# Side-chain changes in a minibinder designed against PqqD

The target was coenzyme PQQ synthesis protein D (PqqD) from Clostridium.

Target sequence: MVKIVSTDFPIRVVEKTDFFYLFNTKTFETISLDKISIRIFEKIKYKGVCTNDELNQYAKINNVSEKDVWALIDFLQINQFLSVSKGLNYD

Starting binder: NSAKQVEYTFNQSERSRRLLREFARAQDAYERSTDAGERRRLQARMDRIDDELVDIADRALVRGEPGPGGKVRAFRFSDDDQ

Modelled complex:
Amino acid sequence: MVKIVSTDFPIRVVEKTDFFYLFNTKTFETISLDKISIRIFEKIKYKGVCTNDELNQYAKINNVSEKDVWALIDFLQINQFLSVSKGLNYD
Amino acid sequence: NSAKQVEYTFNQSERSRRLLREFARAQDAYERSTDAGERRRLQARMDRIDDELVDIADRALVRGEPGPGGKVRAFRFSDDDQ
Repeated sequence: MVKIVSTDFPIRVVEKTDFFYLFNTKTFETISLDKISIRIFEKIKYKGVCTNDELNQYAKINNVSEKDVWALIDFLQINQFLSVSKGLNYD
Repeated sequence: NSAKQVEYTFNQSERSRRLLREFARAQDAYERSTDAGERRRLQARMDRIDDELVDIADRALVRGEPGPGGKVRAFRFSDDDQ
């Protein structure tokens, strides 16, 4: 099982008509997320820690594929908006 | 998986570029430093630069423009039911 951990540094969020800008105050980079993407990100951020099962549930709730949700997770991780832990094995 | 990520680049201001370089240098020096006085000065410098970069980002984002970093990466879900 993989744990998804949100960051503890501030993220600035600005809503636009069809998308959201998110500004990372650690990297000073901006990304853009659509409504579904920001909804999922905000749930992860609110919880602080999110498991595989919870991500699969978010995919179901938002009527999107689990594979696409994991693509979003990878995108957020690459841009340093969250961290992914595979700490089920002790390595 | 097709076309769910796009990257937009834009003209990064000289001030933003300078601030980002200065922040990176201060952060690197902070991480290497073992002197308490130096670390305090470096932290204060990083805090001041952070405030400027956040202000730049706030103003730009309110106007619908990208922040200080010079690019925006976008992610969208494919929407089967609109």

All structures and binding outcomes described here were predicted by computation, and none was measured.

## Round 1: D50T

D50T, in the binder's second helix, was computed to be favorable. Asp50 had rested against target Phe28, whereas threonine met target Arg12 and Phe23. Nearby, binder Leu20 reached target Phe23 and binder Phe23 reached Arg12, while binder Pro68 and Val72 gave up contacts. A small, uncharged side chain may suit this aromatic surface better than a carboxylate, which is costly to shield from water. This design became the reference, the best so far and the basis for the next change.

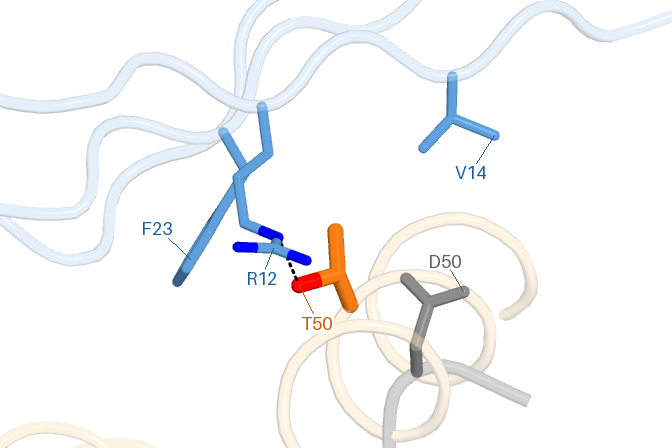
D50T, with the old binder laid onto the new pose, showing the old side chain in gray, the new one in orange and target Arg12, Val14 and Phe23 in blue. The close-ups each come from a single predicted structure, whose polar contacts are dashed; a bond that most other predictions lack is treated as absent in the text.

## Round 2: R73L

With R73L, in the binder's second strand, the modelled interface was essentially unchanged. Arg73 had formed a salt bridge with target Glu29 and a hydrogen bond with Asn79. Leucine lost both but kept the backbone pairing with target Ser32 and the contact with target Phe75, suggesting that these mattered more than the polar tip. The reference kept arginine.

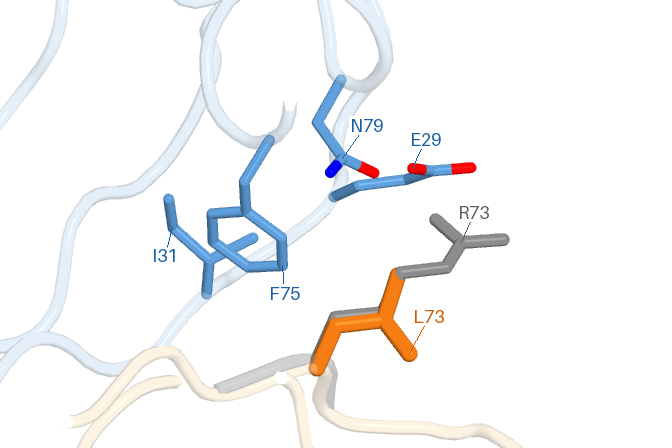
R73L beside target Glu29, Ile31, Phe75 and Asn79.

## Round 3: R73Q

R73Q, at the same strand position, was computed to be neutral. Glutamine preserved the hydrogen bond to target Asn79 and the contacts with target Ser32 and Phe75, losing only the Glu29 salt bridge. Charged, polar and nonpolar side chains had thus performed alike, as might be expected where the backbone does much of the work. The reference stood.

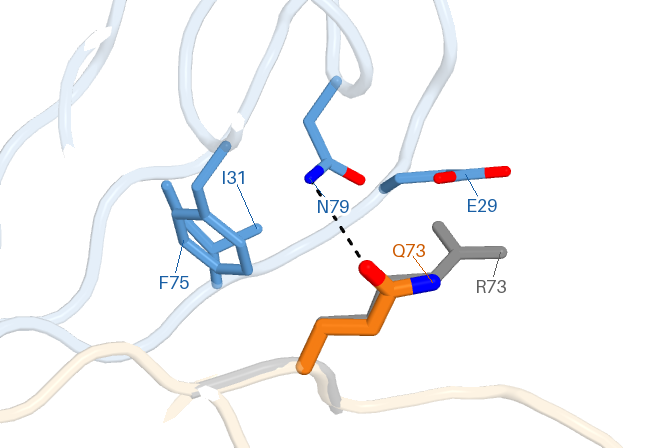
R73Q with target Glu29, Ile31, Phe75 and Asn79.

## Round 4: S2R

Introducing S2R near the binder's amino terminus made no appreciable difference to the modelled interface. Serine had only grazed target Asp68, and arginine did the same, forming no salt bridge despite its complementary charge. The change was not kept.

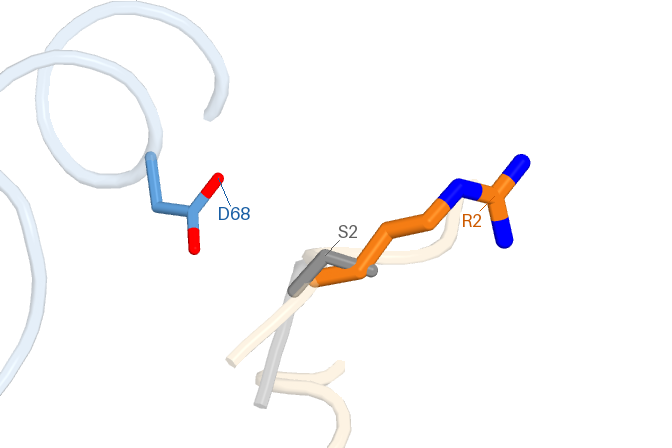
S2R near target Asp68.

## Round 5: Q27E

The modelled interface deteriorated sharply with Q27E, in the binder's first helix. Gln27 had hydrogen-bonded to the backbone of target Thr25; glutamate formed a salt bridge with target Arg12 instead. Binder Ala24 also parted from target Phe28, and binder Leu61 from target Phe19. Unlike an amide, a carboxylate cannot donate a hydrogen bond, and its new partner may have drawn the helix out of position. Gln27 was retained.

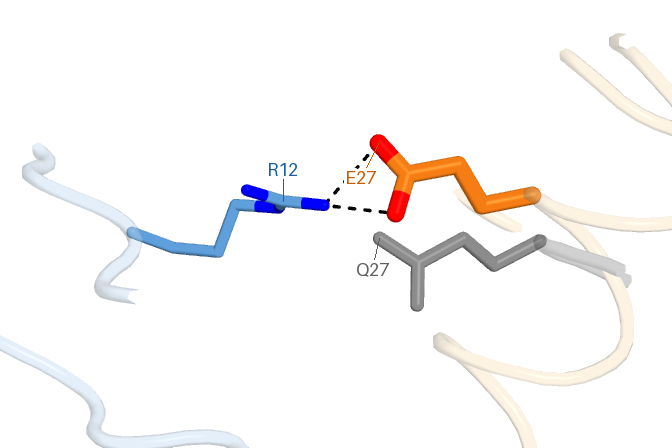
Q27E and target Arg12, with the old binder laid onto the new pose.

## Round 6: D47Y

D47Y, in the second helix, was computed to be neither favorable nor unfavorable. The salt bridge from Asp47 to target Arg12 gave way to contact between tyrosine and the same arginine, which binder Phe23 no longer reached. Aromatic rings can associate well with guanidinium groups, so one interaction may have compensated for the other. The reference stayed as it was.

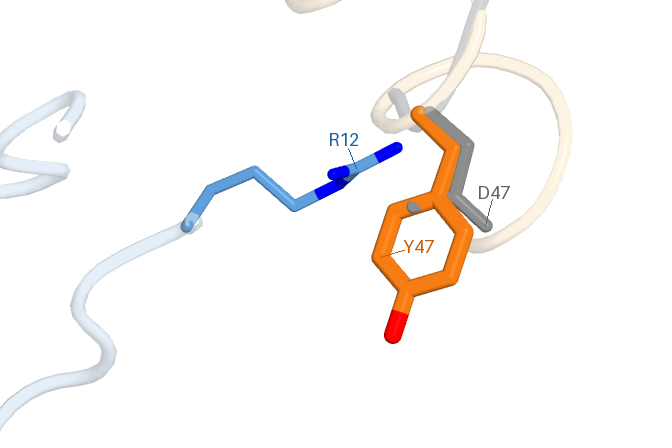
D47Y alongside target Arg12.

## Round 7: F23W

F23W, in the first helix, was computed to be strongly unfavorable. The binder's phenylalanine had touched target Arg12, Phe23, Thr25 and Phe28. Tryptophan kept Arg12 and Thr25 but lost both aromatic partners. Binder Val54 gained contact with target Phe23, but the hydrogen bond from binder Gln27 and the salt bridge from binder Arg73 disappeared. The larger indole probably could not fit the aromatic cluster, and the change was discarded.

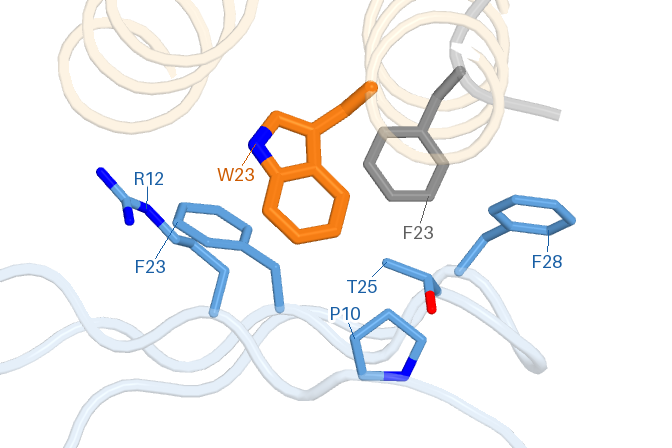
F23W among target Pro10, Arg12, Phe23, Thr25 and Phe28.

## Round 8: L20Y

With L20Y, one helical turn away, the modelled interface deteriorated greatly. Tyrosine kept leucine's contacts with target Phe23 and Phe28, reached target Thr25 and hydrogen-bonded to Thr30. Its neighbors, however, lost ground: binder Phe23 left target Phe28, and binder Gln27 lost its bond to Thr25. The Arg73 salt bridge also went. The bulkier ring seemed to have gained its contacts by crowding others out, and Leu20 stayed.

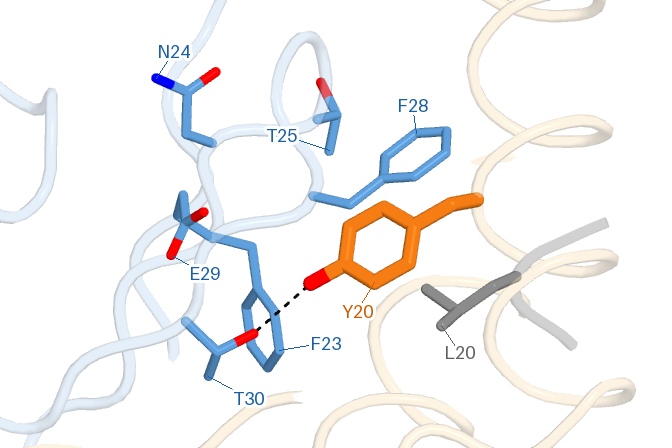
L20Y beside target Phe23, Asn24, Thr25, Phe28, Glu29 and Thr30.

## Round 9: D55Y

D55Y, in the second helix, was computed to be unfavorable. Asp55 had formed a salt bridge with target Lys16, while tyrosine found no stable partner. Binder Phe10, Gln12 and Arg21 picked up contacts around target Phe28 and Thr30, but binder Phe23 and Ala24 lost their aromatic partners. The charge pair may have helped hold the helices in register. The reference was unchanged.

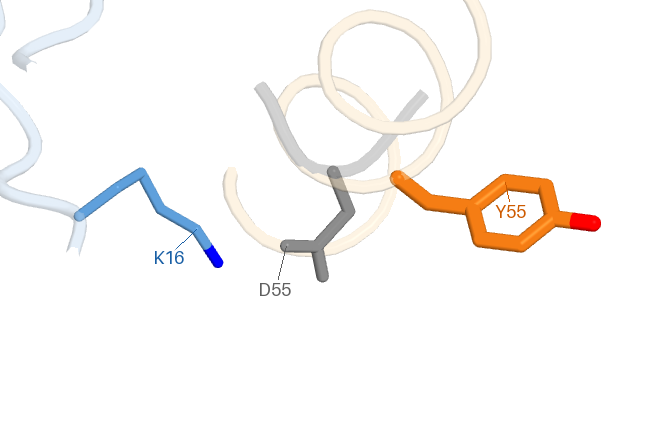
D55Y near target Lys16.

## Round 10: A3P

The modelled interface held steady after A3P, in the amino-terminal loop. Proline still touched target Asp68 but lost alanine's backbone hydrogen bond to it, consistent with proline's lack of an amide hydrogen. Elsewhere, binder Val62 met target Phe19 and the Arg73 salt bridge lapsed. The peripheral hydrogen bond appeared dispensable, but the change offered no gain and was left out.

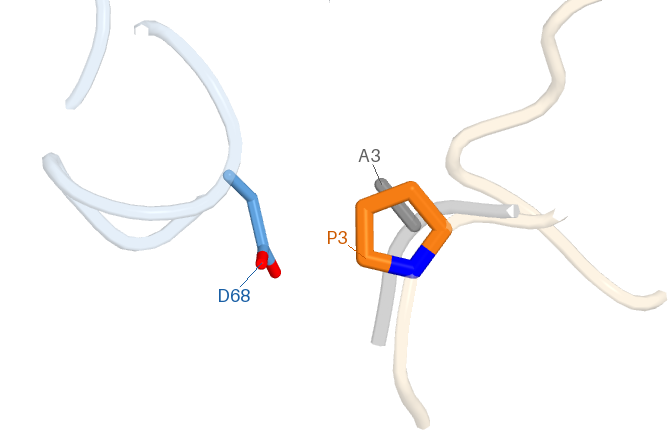
A3P next to target Asp68.

## Round 11: D58S

D58S, further along the second helix, made the modelled interface deteriorate. Asp58 had lain against target Lys16 and Tyr21 and hydrogen-bonded to the tyrosine. Serine touched both without that bond. Binder Ala57 also lost target Tyr21, Leu61 lost target Phe19, and binder Phe23 lost Arg12. Removing a negative charge beside Lys16 was a plausible cause, and aspartate was kept.

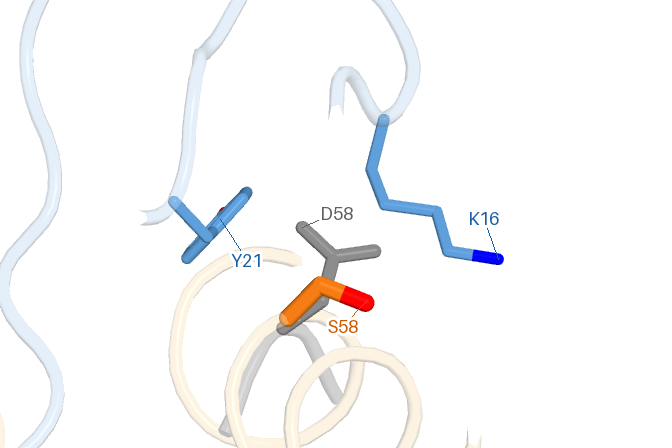
D58S with target Lys16 and Tyr21.

## Round 12: A74V

A74V, in the second strand, was computed to be favorable. Both alanine and valine touched target Ser32, so the local contacts did not explain the gain. Further away, binder Gln27, Tyr30 and Met46 all reached target Phe9, while binder Phe23 lost Arg12 and Ala57 lost Tyr21. Valine's preference for β-strands may have steadied the segment that paired with the target. This design, carrying D50T and A74V, became the reference.

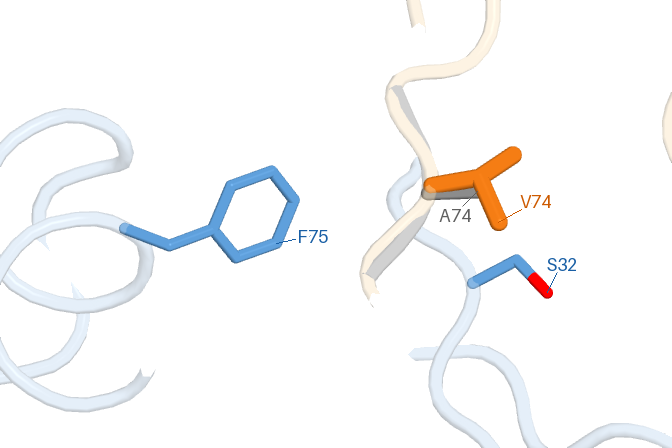
A74V with target Ser32 and Phe75.

## Round 13: V54E

The modelled interface deteriorated severely with V54E, in the second helix. Val54 had nestled against target Val14, Lys16 and Tyr21; glutamate left all of them and touched Thr25 instead. Binder Leu20 and Phe23 lost target Phe23, which binder Ala57 now met, and Ala24 lost target Phe28. A charge was probably hard to bury in this largely nonpolar site, even with a lysine nearby. Valine remained.

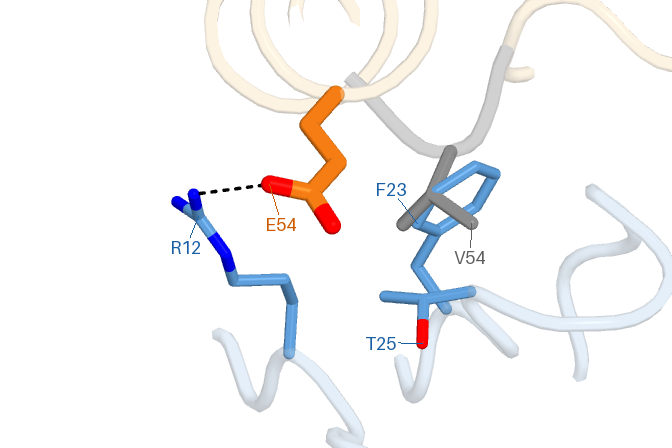
V54E with target Arg12, Phe23 and Thr25, the old binder laid onto the new pose.

## Round 14: D58L

D58L was computed to be highly unfavorable. Leucine only brushed target Lys16 and Tyr21 and could not reproduce aspartate's hydrogen bond. The contacts of binder Gln27, Tyr30 and Met46 with target Phe9 vanished as well. Like serine, leucine lacked a negative charge, and its branched shape may also have fitted poorly. The change was dropped.

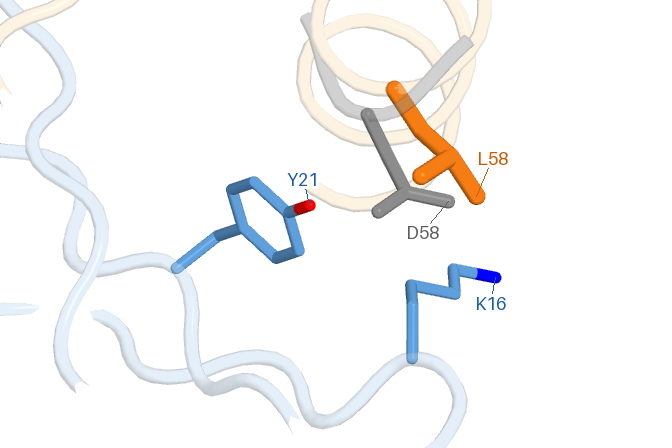
D58L near target Lys16 and Tyr21.

## Round 15: D58E

With D58E, the modelled interface improved. Glutamate stayed against target Lys16 and Tyr21, and binder Tyr30 gained contact with target Asp8, including a hydrogen bond to its backbone. The hydrogen bond to Tyr21 was lost, just as with serine and leucine, so its loss alone could not explain their outcomes. The series pointed instead to a preference for negative charge near Lys16, although no salt bridge from this position was seen. D58E joined the reference.

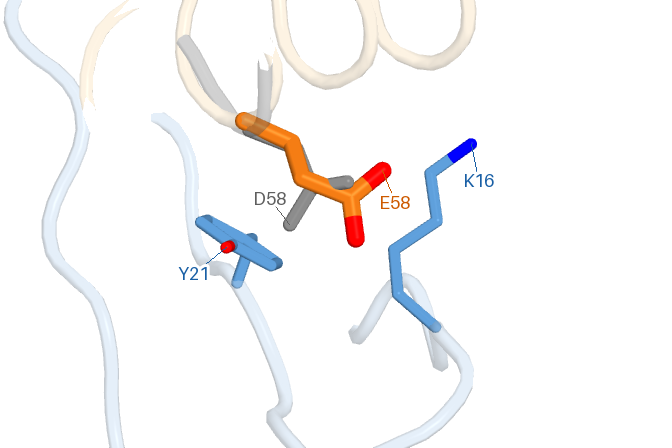
D58E against target Lys16 and Tyr21.

## Round 16: S2R

S2R, tried on a reference that now included A74V and D58E, was computed to be strongly unfavorable. Arginine again made only glancing contact with target Asp68, as serine had. Binder Phe23 regained target Arg12, but Tyr30 lost target Asp8 and Met46 lost target Phe9. Nothing at position 2 explained these distant shifts, or why a previously neutral change now carried a penalty. Serine was retained.

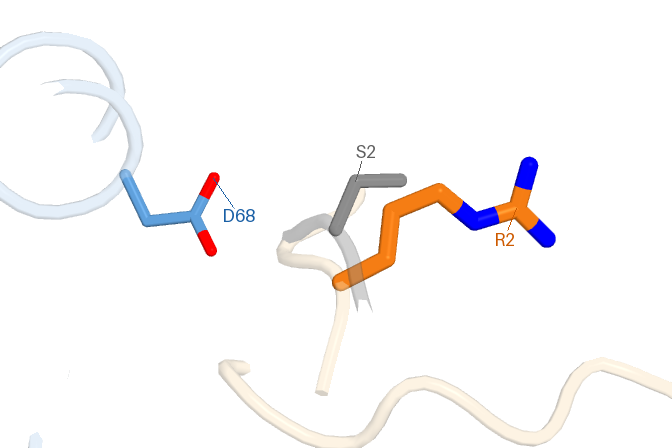
S2R beside target Asp68.

## The resulting design

The best design combined D50T, A74V and D58E. Its interface was predicted with confidence and was computed to be far more favorable than that of the starting binder.

Final binder: NSAKQVEYTFNQSERSRRLLREFARAQDAYERSTDAGERRRLQARMDRITDELVDIAERALVRGEPGPGGKVRVFRFSDDDQ

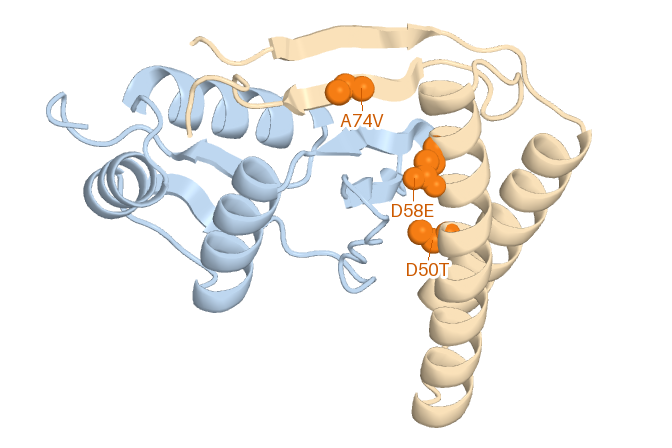
The whole final complex, with the target in pale blue, the binder in pale orange and the side chains that differ from the start as orange spheres.

## What the predictions favor against PqqD

The predictions favor a binder that engages the target with both a strand and a pair of helices. In the final model, binder Arg73 and Phe75 paired through their backbones with target Thr30, Ser32 and Asp34. Binder Phe75 also lay against target Ala71, Leu72 and Phe75, while binder Phe77 sat in a pocket including Ile36, Ile40, Val64, Val69 and Leu72. These large hydrophobic side chains looked like anchors, though neither was varied. Valine was preferred to alanine at binder position 74, and position 73 accepted arginine, leucine or glutamine.

On the helices, the predictions favor closely fitted side chains: binder Leu20 and Phe23 against target Phe23 and Phe28, a small uncharged Thr50 beside them, and nonpolar Val54 against target Val14 and Tyr21. They also favor an amide at binder position 27 for the backbone of target Thr25, and acids near target Lys16, with aspartate at 55 and preferably glutamate at 58. Contacts from binder Tyr30 and Met46 to the target's Asp8–Phe9 loop accompanied the later gains, but were not tested directly.

The changes to avoid, by these predictions, are bulkier rings at binder positions 20 and 23, negative charge at 27 or 54, loss of the acid at 55 or 58, and, in the final background, arginine at 2. A new hydrogen bond or salt bridge did not make a change favorable when the surrounding hydrophobic contacts were disturbed.